Substitutions in a minibinder against a cyanobacterial DUF3322 domain-containing protein

Target sequence: MIVTVRDPKILKSLEPEKVRTYLQMHHWQEQRQIEDKAAIWTRKNETGQEFEILLPLKSEFLDFPRRMAEVLQTLEEASQTSQLEILGDLFTSASNVTIQGIVTNLQEGATTVQVTLMGVIVDKLRRILLELDEPVYELAVKAYQARIPVLCQGDLVKQSRSFILHNPHNFTLDLEAWNS

Starting minibinder, 93 residues: QKLILYLYNGKELKKYKVKMKERFSGGKRTFTFNIFLYPDFEVSGSDVKRAIFYSFLFLFYQGNLKGIDKDDVEIKWSFDGNILIIEFIIPEN

The two are predicted to dock like this:
């Protein structure tokens, strides 16, 4: 199903910084900025076709919704992902947020621990992946064994069908929950 | 079994009475949490998110989500006066 986002209110609500983060995470390269008004981004798809996006940086400009509509259209063409799905990803990625979850999987590496949390993001159950350094790992093991939920801060990014929490910090046990 | 929810708003920890019931209707299994708020309590969006998460936690550790694809769980919430209502809807088969 092909759906085109044309509502100016929705398009005007798109934050350029969130779109920039999305482009970075989906392997687009920033080529240049045009003063502080726009940024040029490019990417090649798997067949070698090259795409270009003009990202508007000033929401007060009259053409901002139209430029954002063009961004969504180009992203749809480059990724074969519907504009609705792209819009959903843009609104679910967030910088410097606190995530609440339970530890469902731990995988020890040589120097880091990969931790999988299960949490609720935008009213859906979501798997969230993060890497912790060894000193914090002991808290994750404790949380897993004792069935204690955790809090962690970081930059939440949706990647394909999972979420990744970048720059995790302030990982702590959330000791106040249900009492039965 | 008595359920009590604790919500922390950055200043103080508050506890609330919670009732949970399970029902089956229209090929769906629904868990409903009624959270009884104090009449003058001002609920933030973060309070709702925490209530949803702790309600999920209760279901998860009670085993009520065993064998269920997490992607199939629908979550809805609303207010009825001072009652925050959270529903977890799971299709049967």
């Amino acid at each position: 199903m092909i759906v085109t986002v044309r509502d100016p209110k929705i398009l005007k609500s798109l934050e350029p910084e969130k779109v920039r983060t999305y482009l970075q995470m989906h392997h687009w390269q920033e080529q240049r900025q045009i003063e502080d008004k726009a940024a040029i981004w490019t990417r090649k798809n798997e067949t070698g076709q090259e795409f270009e996006i003009l990202l508007p940086l000033k929401s007060e400009f009259l053409d901002f919704p139209r430029r954002m509509a063009e961004v969504l259209q180009t992203l749809e063409e480059a990724s074969q992902t519907s504009q609705l799905e792209i819009l959903g990803d843009l609104f679910t990625s967030a910088s410097n947020v606190t995530i609440q979850g339970i530890v469902t999987n731990l995988q020890e590496g040589a120097t880091t621990v990969q931790v999988t949390l299960m949490g609720v993001i935008v009213d859906k159950l979501r798997r969230i992946l993060l890497e912790l350094d060894e000193p914090v790992y002991e808290l994750a093991v404790k949380a897993y064994q004792a069935r204690i939920p955790v809090l962690c801060q970081g930059d939440l990014v949706k990647q394909s069908r999972s979420f990744i929490l970048h720059n995790p910090h302030n990982f702590t046990l959330d000791l106040e929950a249900w009492n039965s | 079994q008595k359920l009590i929810l604790y919500l922390y708003n950055g200043k103080e920890l508050k506890k609330y009475k919670v009732k949970m019931k399970e029902r089956f209707s229209g090929g769906k299994r629904t868990f409903t949490f009624n959270i009884f708020l104090y009449p003058d309590f001002e609920v933030s969006g973060s309070d709702v998110k925490r209530a949803i998460f702790y309600s999920f936690l209760f279901l998860f550790y009670q085993g009520n989500l065993k064998g269920i694809d997490k992607d199939d769980v629908e979550i809805k919430w609303s207010f009825d006066g001072n009652i925050l209502i959270i529903e977890f809807i799971i299709p049967e088969n």

The site on the DUF3322 protein centers on a largely nonpolar strand surface that includes target Gly101, Ile102, Met118, Val120 and Leu125. The binder's first helix covers this surface, its fourth strand runs beside target Asp123 to Leu125, and its first strand meets target Trp178 and Asn179. All structures and effects here are predicted, and none comes from measurement. Each variant is compared with its parent, the best design up to that point. Residues belong to the binder unless marked as the target's.

Combining Leu3→His in the first strand with Ile52→Tyr and Tyr54→Arg in the helix is predicted to weaken binding. In the parent, Leu3 and Tyr54 rest against target Trp178, Ile52 meets target Val120, and Tyr54 hydrogen-bonds to target Gln100 and Asp174. More polar side chains may suit the nonpolar contacts poorly, but the variant cannot be placed reliably.

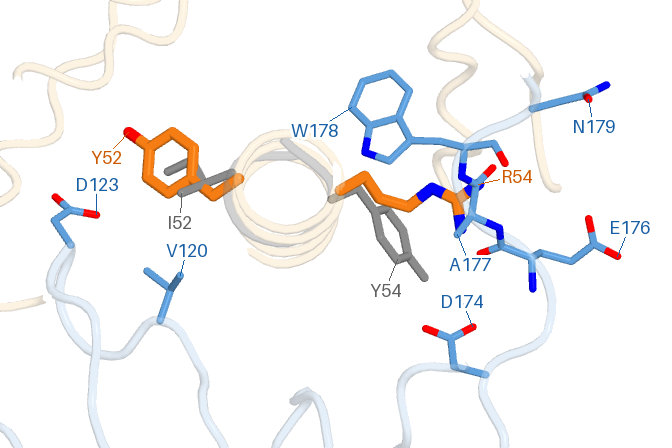
Tyr54→Arg and Ile52→Tyr are overlaid on the parent's pose near target Val120 and Trp178, with old side chains gray, new ones orange and target residues blue. In every panel, a dashed line is a polar contact in that particular model; the text goes by what most predictions agree on, which may be fewer bonds.

Tyr6→Phe, Phe53→Ala and Tyr54→Phe together are computed to be unfavorable. Alanine removes the ring covering target Gln100, Gly101 and Pro149, while the phenylalanines lack the hydroxyls of Tyr6, beside target Asn179, and of the hydrogen-bonding Tyr54. The resulting pose is uncertain, and any of these losses could contribute.

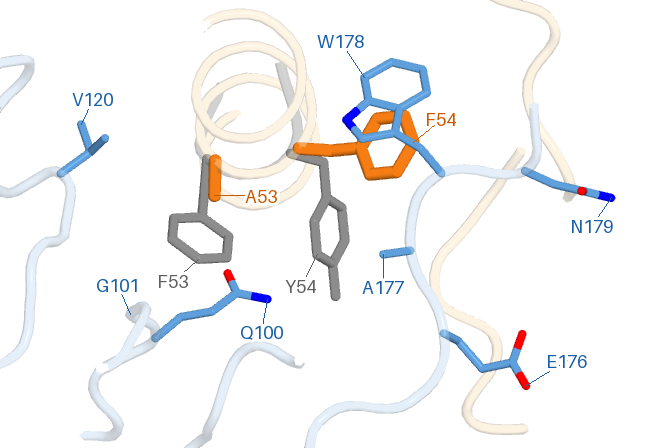
Tyr54→Phe and Phe53→Ala are overlaid on the parent's pose near target Gln100, Gly101 and Trp178.

Lys49→Ile, alone in the helix, is predicted to weaken binding. Lys49 has no persistent partner on the target and the variant has no dependable pose, so contacts do not explain the result.

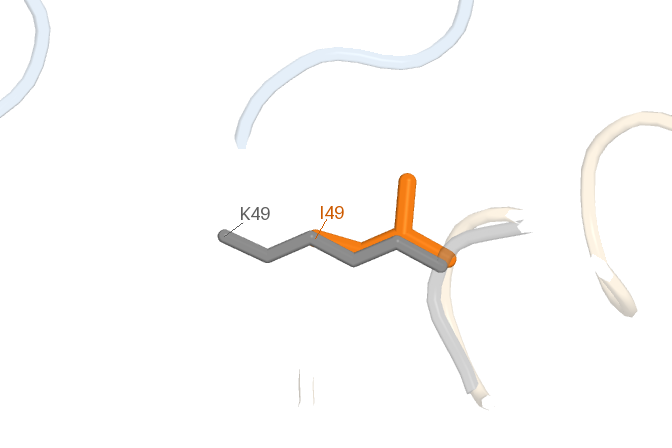
Lys49→Ile is overlaid on the parent's pose, with no target residue close enough to draw.

Ile52→Met in the helix and Lys70→Pro in a loop are predicted to strengthen binding greatly, and both are carried forward. Met52 retains target Val120 and reaches Asp123, while Pro70 retains target Met118 and Leu125 and adds Arg127. Elsewhere, Leu57 gains target Ile102, Phe60 gains target Thr104, and Val73 forms a backbone hydrogen bond to target Lys124. Proline may stiffen the loop and relieve charge repulsion near target Arg127, although the two substitutions are not separated here.

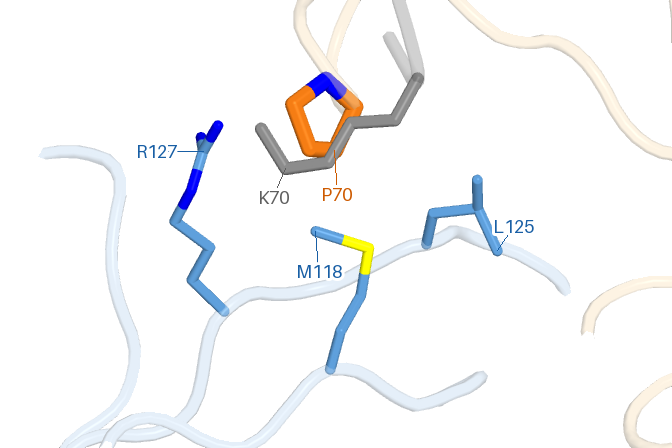
Lys70→Pro is shown with target Met118, Leu125 and Arg127.

Pairing Tyr61→Pro in the helix with Ile85→Thr in the fifth strand is computed to be unfavorable. Proline gives up the tyrosine's contacts with target Ile102 and Arg147 and may distort the helix. Position 85 makes no lasting target contact in either form, though threonine could affect the fold.

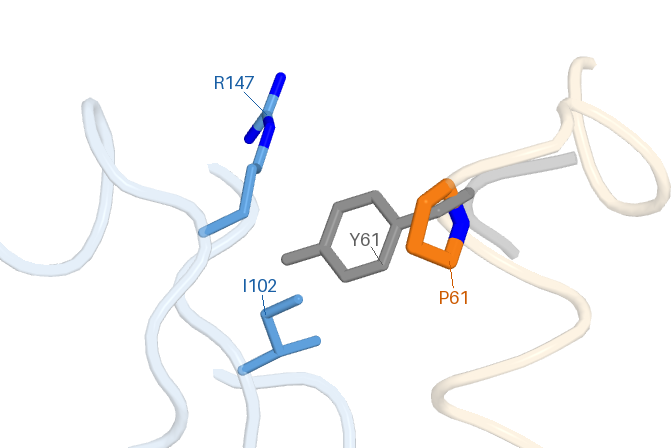
Tyr61→Pro is shown with target Ile102 and Arg147.

Phe53→His with the loop substitution Asp69→Leu is predicted to weaken binding sharply. The parent's Phe53 lies over target Gln100, Gly101 and Pro149, and Asp69 forms a salt bridge with target Arg161. No reliable pose emerges, and the more polar ring, the lost charge or both may be responsible.

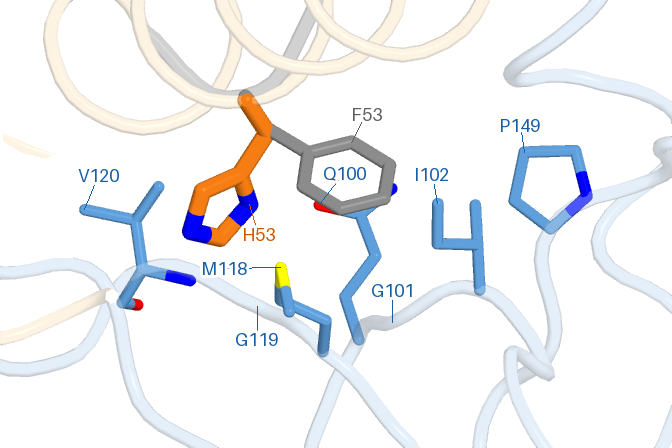
Phe53→His is overlaid on the parent's pose near target Gln100, Gly101 and Pro149.

Two loop substitutions, Asp69→Met and Asp71→Asn, are together computed to be unfavorable. Met69 loses the salt bridge to target Arg161. Asp71 pairs with target Arg126 and Arg161 and makes a backbone hydrogen bond to target Lys124, whereas Asn71 only grazes them. Removing both negative charges probably leaves the loop less suited to this basic patch.

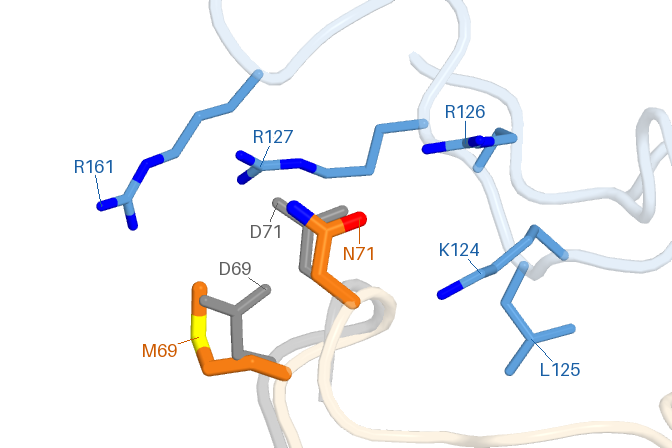
Asp71→Asn and Asp69→Met are shown with target Lys124, Arg126 and Arg161.

In the fourth strand, Trp77→Phe is predicted to weaken binding. The tryptophan's hydrogen bond to target Asp123 disappears without a replacement contact, while Leu57 and Phe60 lose target Ile102 and Thr104, respectively. In this pose, a ring bearing a polar group may be the better neighbor for the aspartate.

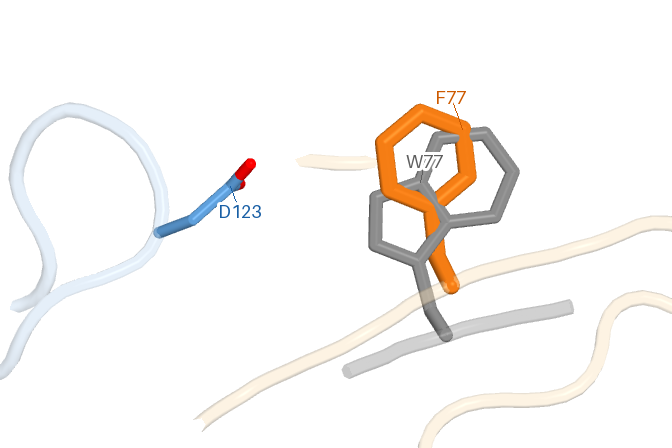
Trp77→Phe is shown with target Asp123.

The loop substitution Ser44→Asp leaves predicted binding essentially unchanged and is not retained. Neither residue engages the target consistently, so the added charge has no evident partner.

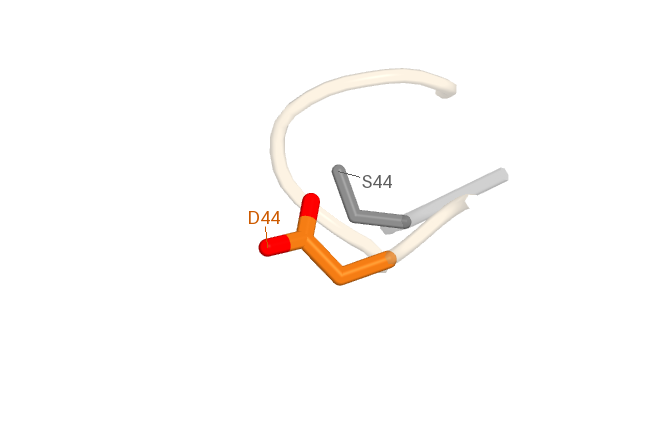
Ser44→Asp is shown, with no target residue close enough to draw.

Tyr54→Val with Trp77→Tyr is computed to be about neutral, and the parent stays. Tyr54 rests on target Ala177 and hydrogen-bonds to its backbone, whereas valine only brushes it. Tyr77 keeps a marginal contact with target Asp123, and Leu57 trades target Ile102 for Pro149. Neither the hydrogen bond at position 54 nor that at 77 appears indispensable.

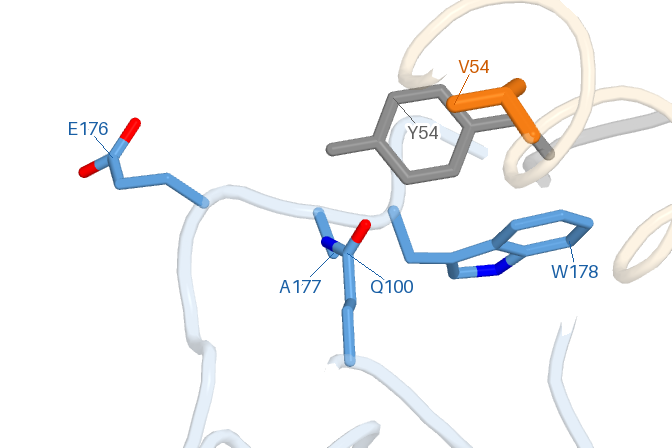
Tyr54→Val is shown with target Gln100, Ala177 and Trp178.

Phe53→Val and Ile75→Val together are computed to be strongly unfavorable. They shrink the helix side chain covering target Gly101 and Pro149 and the strand side chain lying along target Asp123 to Leu125, and the binder's placement becomes uncertain. The recurring losses when Phe53 is replaced suggest that its flat, nonpolar ring matters, although each involves other substitutions.

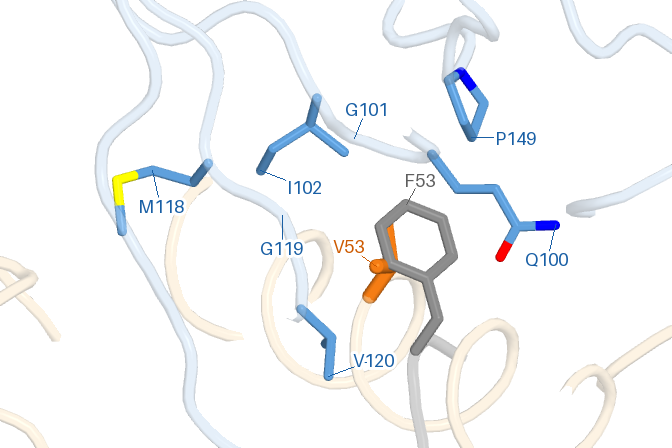
Phe53→Val is overlaid on the parent's pose near target Gly101, Val120 and Pro149.

Predicted binding changes little with Tyr8→Lys and Asp71→Gln, and neither is kept. In the first strand, Lys8 turns a glancing contact with target Glu176 into a salt bridge. Gln71 loses the aspartate's salt bridges but keeps the backbone hydrogen bond to target Lys124 and bonds to the backbone of target Arg161. These gains and losses may cancel.

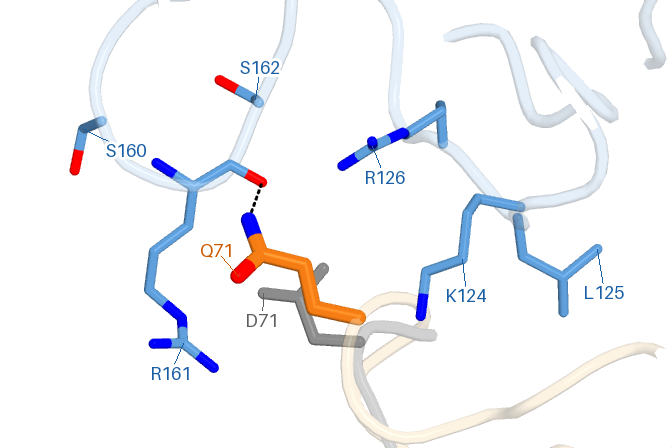
Asp71→Gln is shown with target Lys124, Arg126 and Arg161.

Val73→Ile, in the loop before the fourth strand, is predicted to weaken binding. Both residues touch target Leu125 and make a backbone hydrogen bond to target Lys124, so the contacts leave the cost of the larger side chain unexplained.

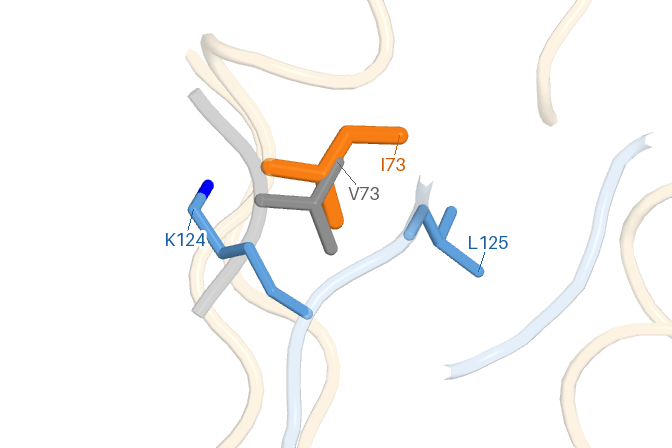
Val73→Ile is shown with target Lys124 and Leu125.

Phe41→Ser in a loop, with Lys49→Ile and Arg50→Gln in the helix, is predicted to strengthen binding, and this variant becomes the parent. The pose shifts, and Ile49 meets target Leu84, Val120 and Val122, nonpolar partners the lysine lacked. Ser41 now skims target Met1, and position 50 moves its light contact from target Glu176 to Gln100. Val43, Val48 and Phe53 gain target Met1, Leu84 and Gly119, respectively. In exchange, Tyr6 leaves target Asn179, Phe60 leaves target Thr104, and Asp71 loses its bond to target Lys124. Since Lys49→Ile alone is unfavorable in the starting design, any benefit from it probably depends on the surrounding sequence and pose.

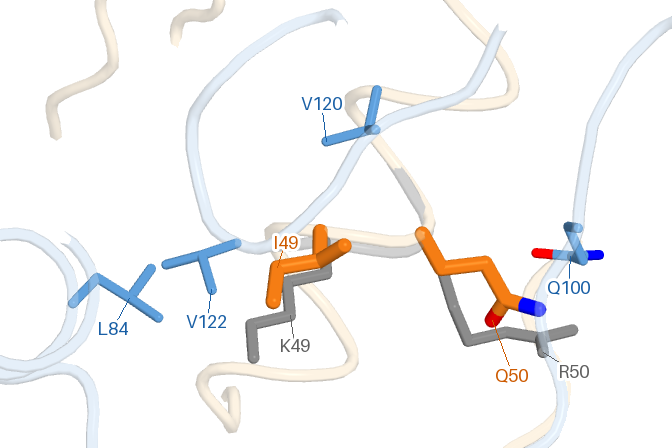
Lys49→Ile and Arg50→Gln are shown with target Leu84, Gln100, Val120 and Val122, with the old binder overlaid on the new pose.

A variant carrying Phe56→His, Asp69→Ile and Val73→Arg is predicted to weaken binding greatly. In the parent, Phe56 extends from the helix onto target Ile102, Met118 and Leu125, Val73 also meets target Leu125, and Asp69 now pairs with target Arg127. The variant has no well-defined pose. Polar groups on this hydrophobic patch and the missing salt bridge are both plausible causes.

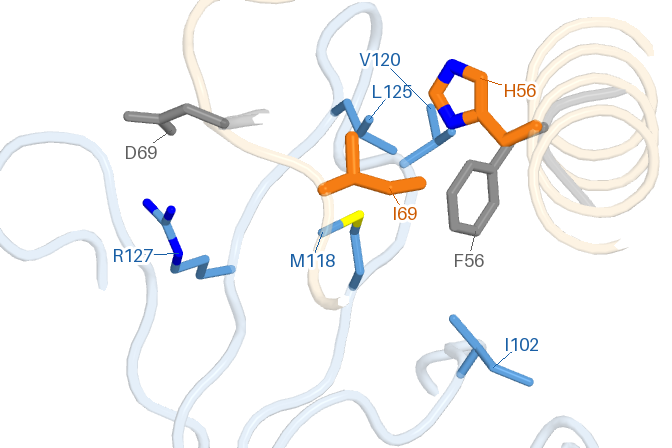
Phe56→His and Asp69→Ile are overlaid on the parent's pose near target Ile102, Met118, Leu125 and Arg127.

Glu12→Lys with Met52→Ile is computed to be roughly neutral and is not carried forward. Loop position 12 stays out of the interface, and Ile52 touches target Val120 and Asp123 as methionine does. Tyr8 gains a hydrogen bond to target Glu176, and Phe53 exchanges target Gly119 for Val120. This tolerance hints that Pro70 contributed more than Met52 to their joint gain, though the pose has since changed.

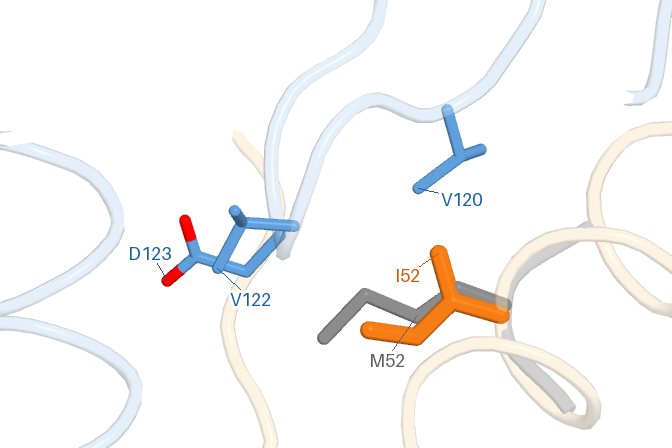
Met52→Ile is shown with target Val120, Val122 and Asp123.

On the current parent, Trp77→Phe is computed to be favorable and is kept. Both rings now lie against target Val3, Ser82 and Leu84, so there is no bond to target Asp123 to lose. The smaller, less polar ring may fit this mostly nonpolar patch better, although its partners are unchanged. The same substitution thus has opposite predicted effects in the two parents.

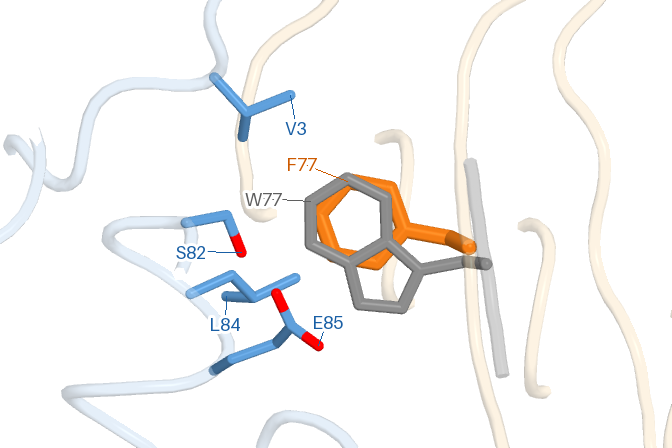
Trp77→Phe is shown with target Val3, Ser82 and Leu84.

The best design carries Phe41→Ser, Lys49→Ile, Arg50→Gln, Ile52→Met, Lys70→Pro and Trp77→Phe, which together are predicted to strengthen binding greatly over the start.

Final sequence: QKLILYLYNGKELKKYKVKMKERFSGGKRTFTFNIFLYPDSEVSGSDVIQAMFYSFLFLFYQGNLKGIDPDDVEIKFSFDGNILIIEFIIPEN

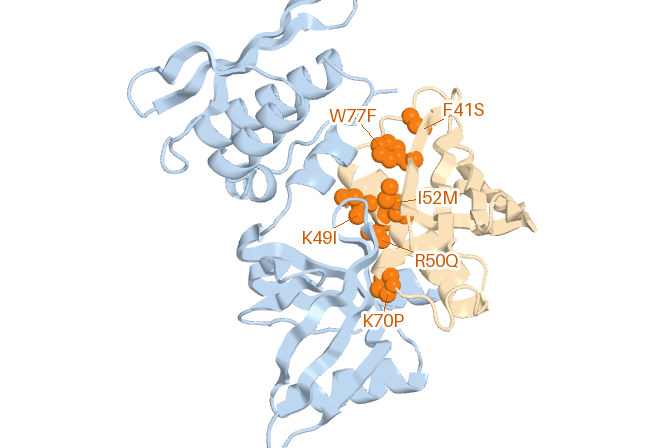
The final complex is shown with the target pale blue, the binder pale orange and side chains that differ from the start as orange spheres.

The predictions favor a hydrophobic helix face across the target's strands. Its center is aromatic, with Phe53 over target Gly101 and Gly119, Phe56 on target Ile102, Met118 and Leu125, and Phe60 and Tyr61 beside target Ile102 and Arg147. Aliphatic side chains extend it, with methionine or isoleucine at 52 against target Val120 and, in the final pose, Val48 and Ile49 against target Leu84. Beyond the helix, the favored design has Pro70 and Val73 on target Leu125, Ile75 along target Lys124, and Phe77 near target Val3 and Leu84. Asp69 and Asp71 supply negative charge beside target Arg127 and Arg161, although glutamine at 71 is tolerated alongside Lys8.

The predictions disfavor small or polar replacements for the central phenylalanines, proline at 61, removal of both loop aspartates, and larger side chains at 73. Most of these cautions rest on combined substitutions and are less certain for any single position. At 49 and 77, isoleucine and phenylalanine are favored only in designs whose pose brings them onto the nonpolar patch around target Leu84.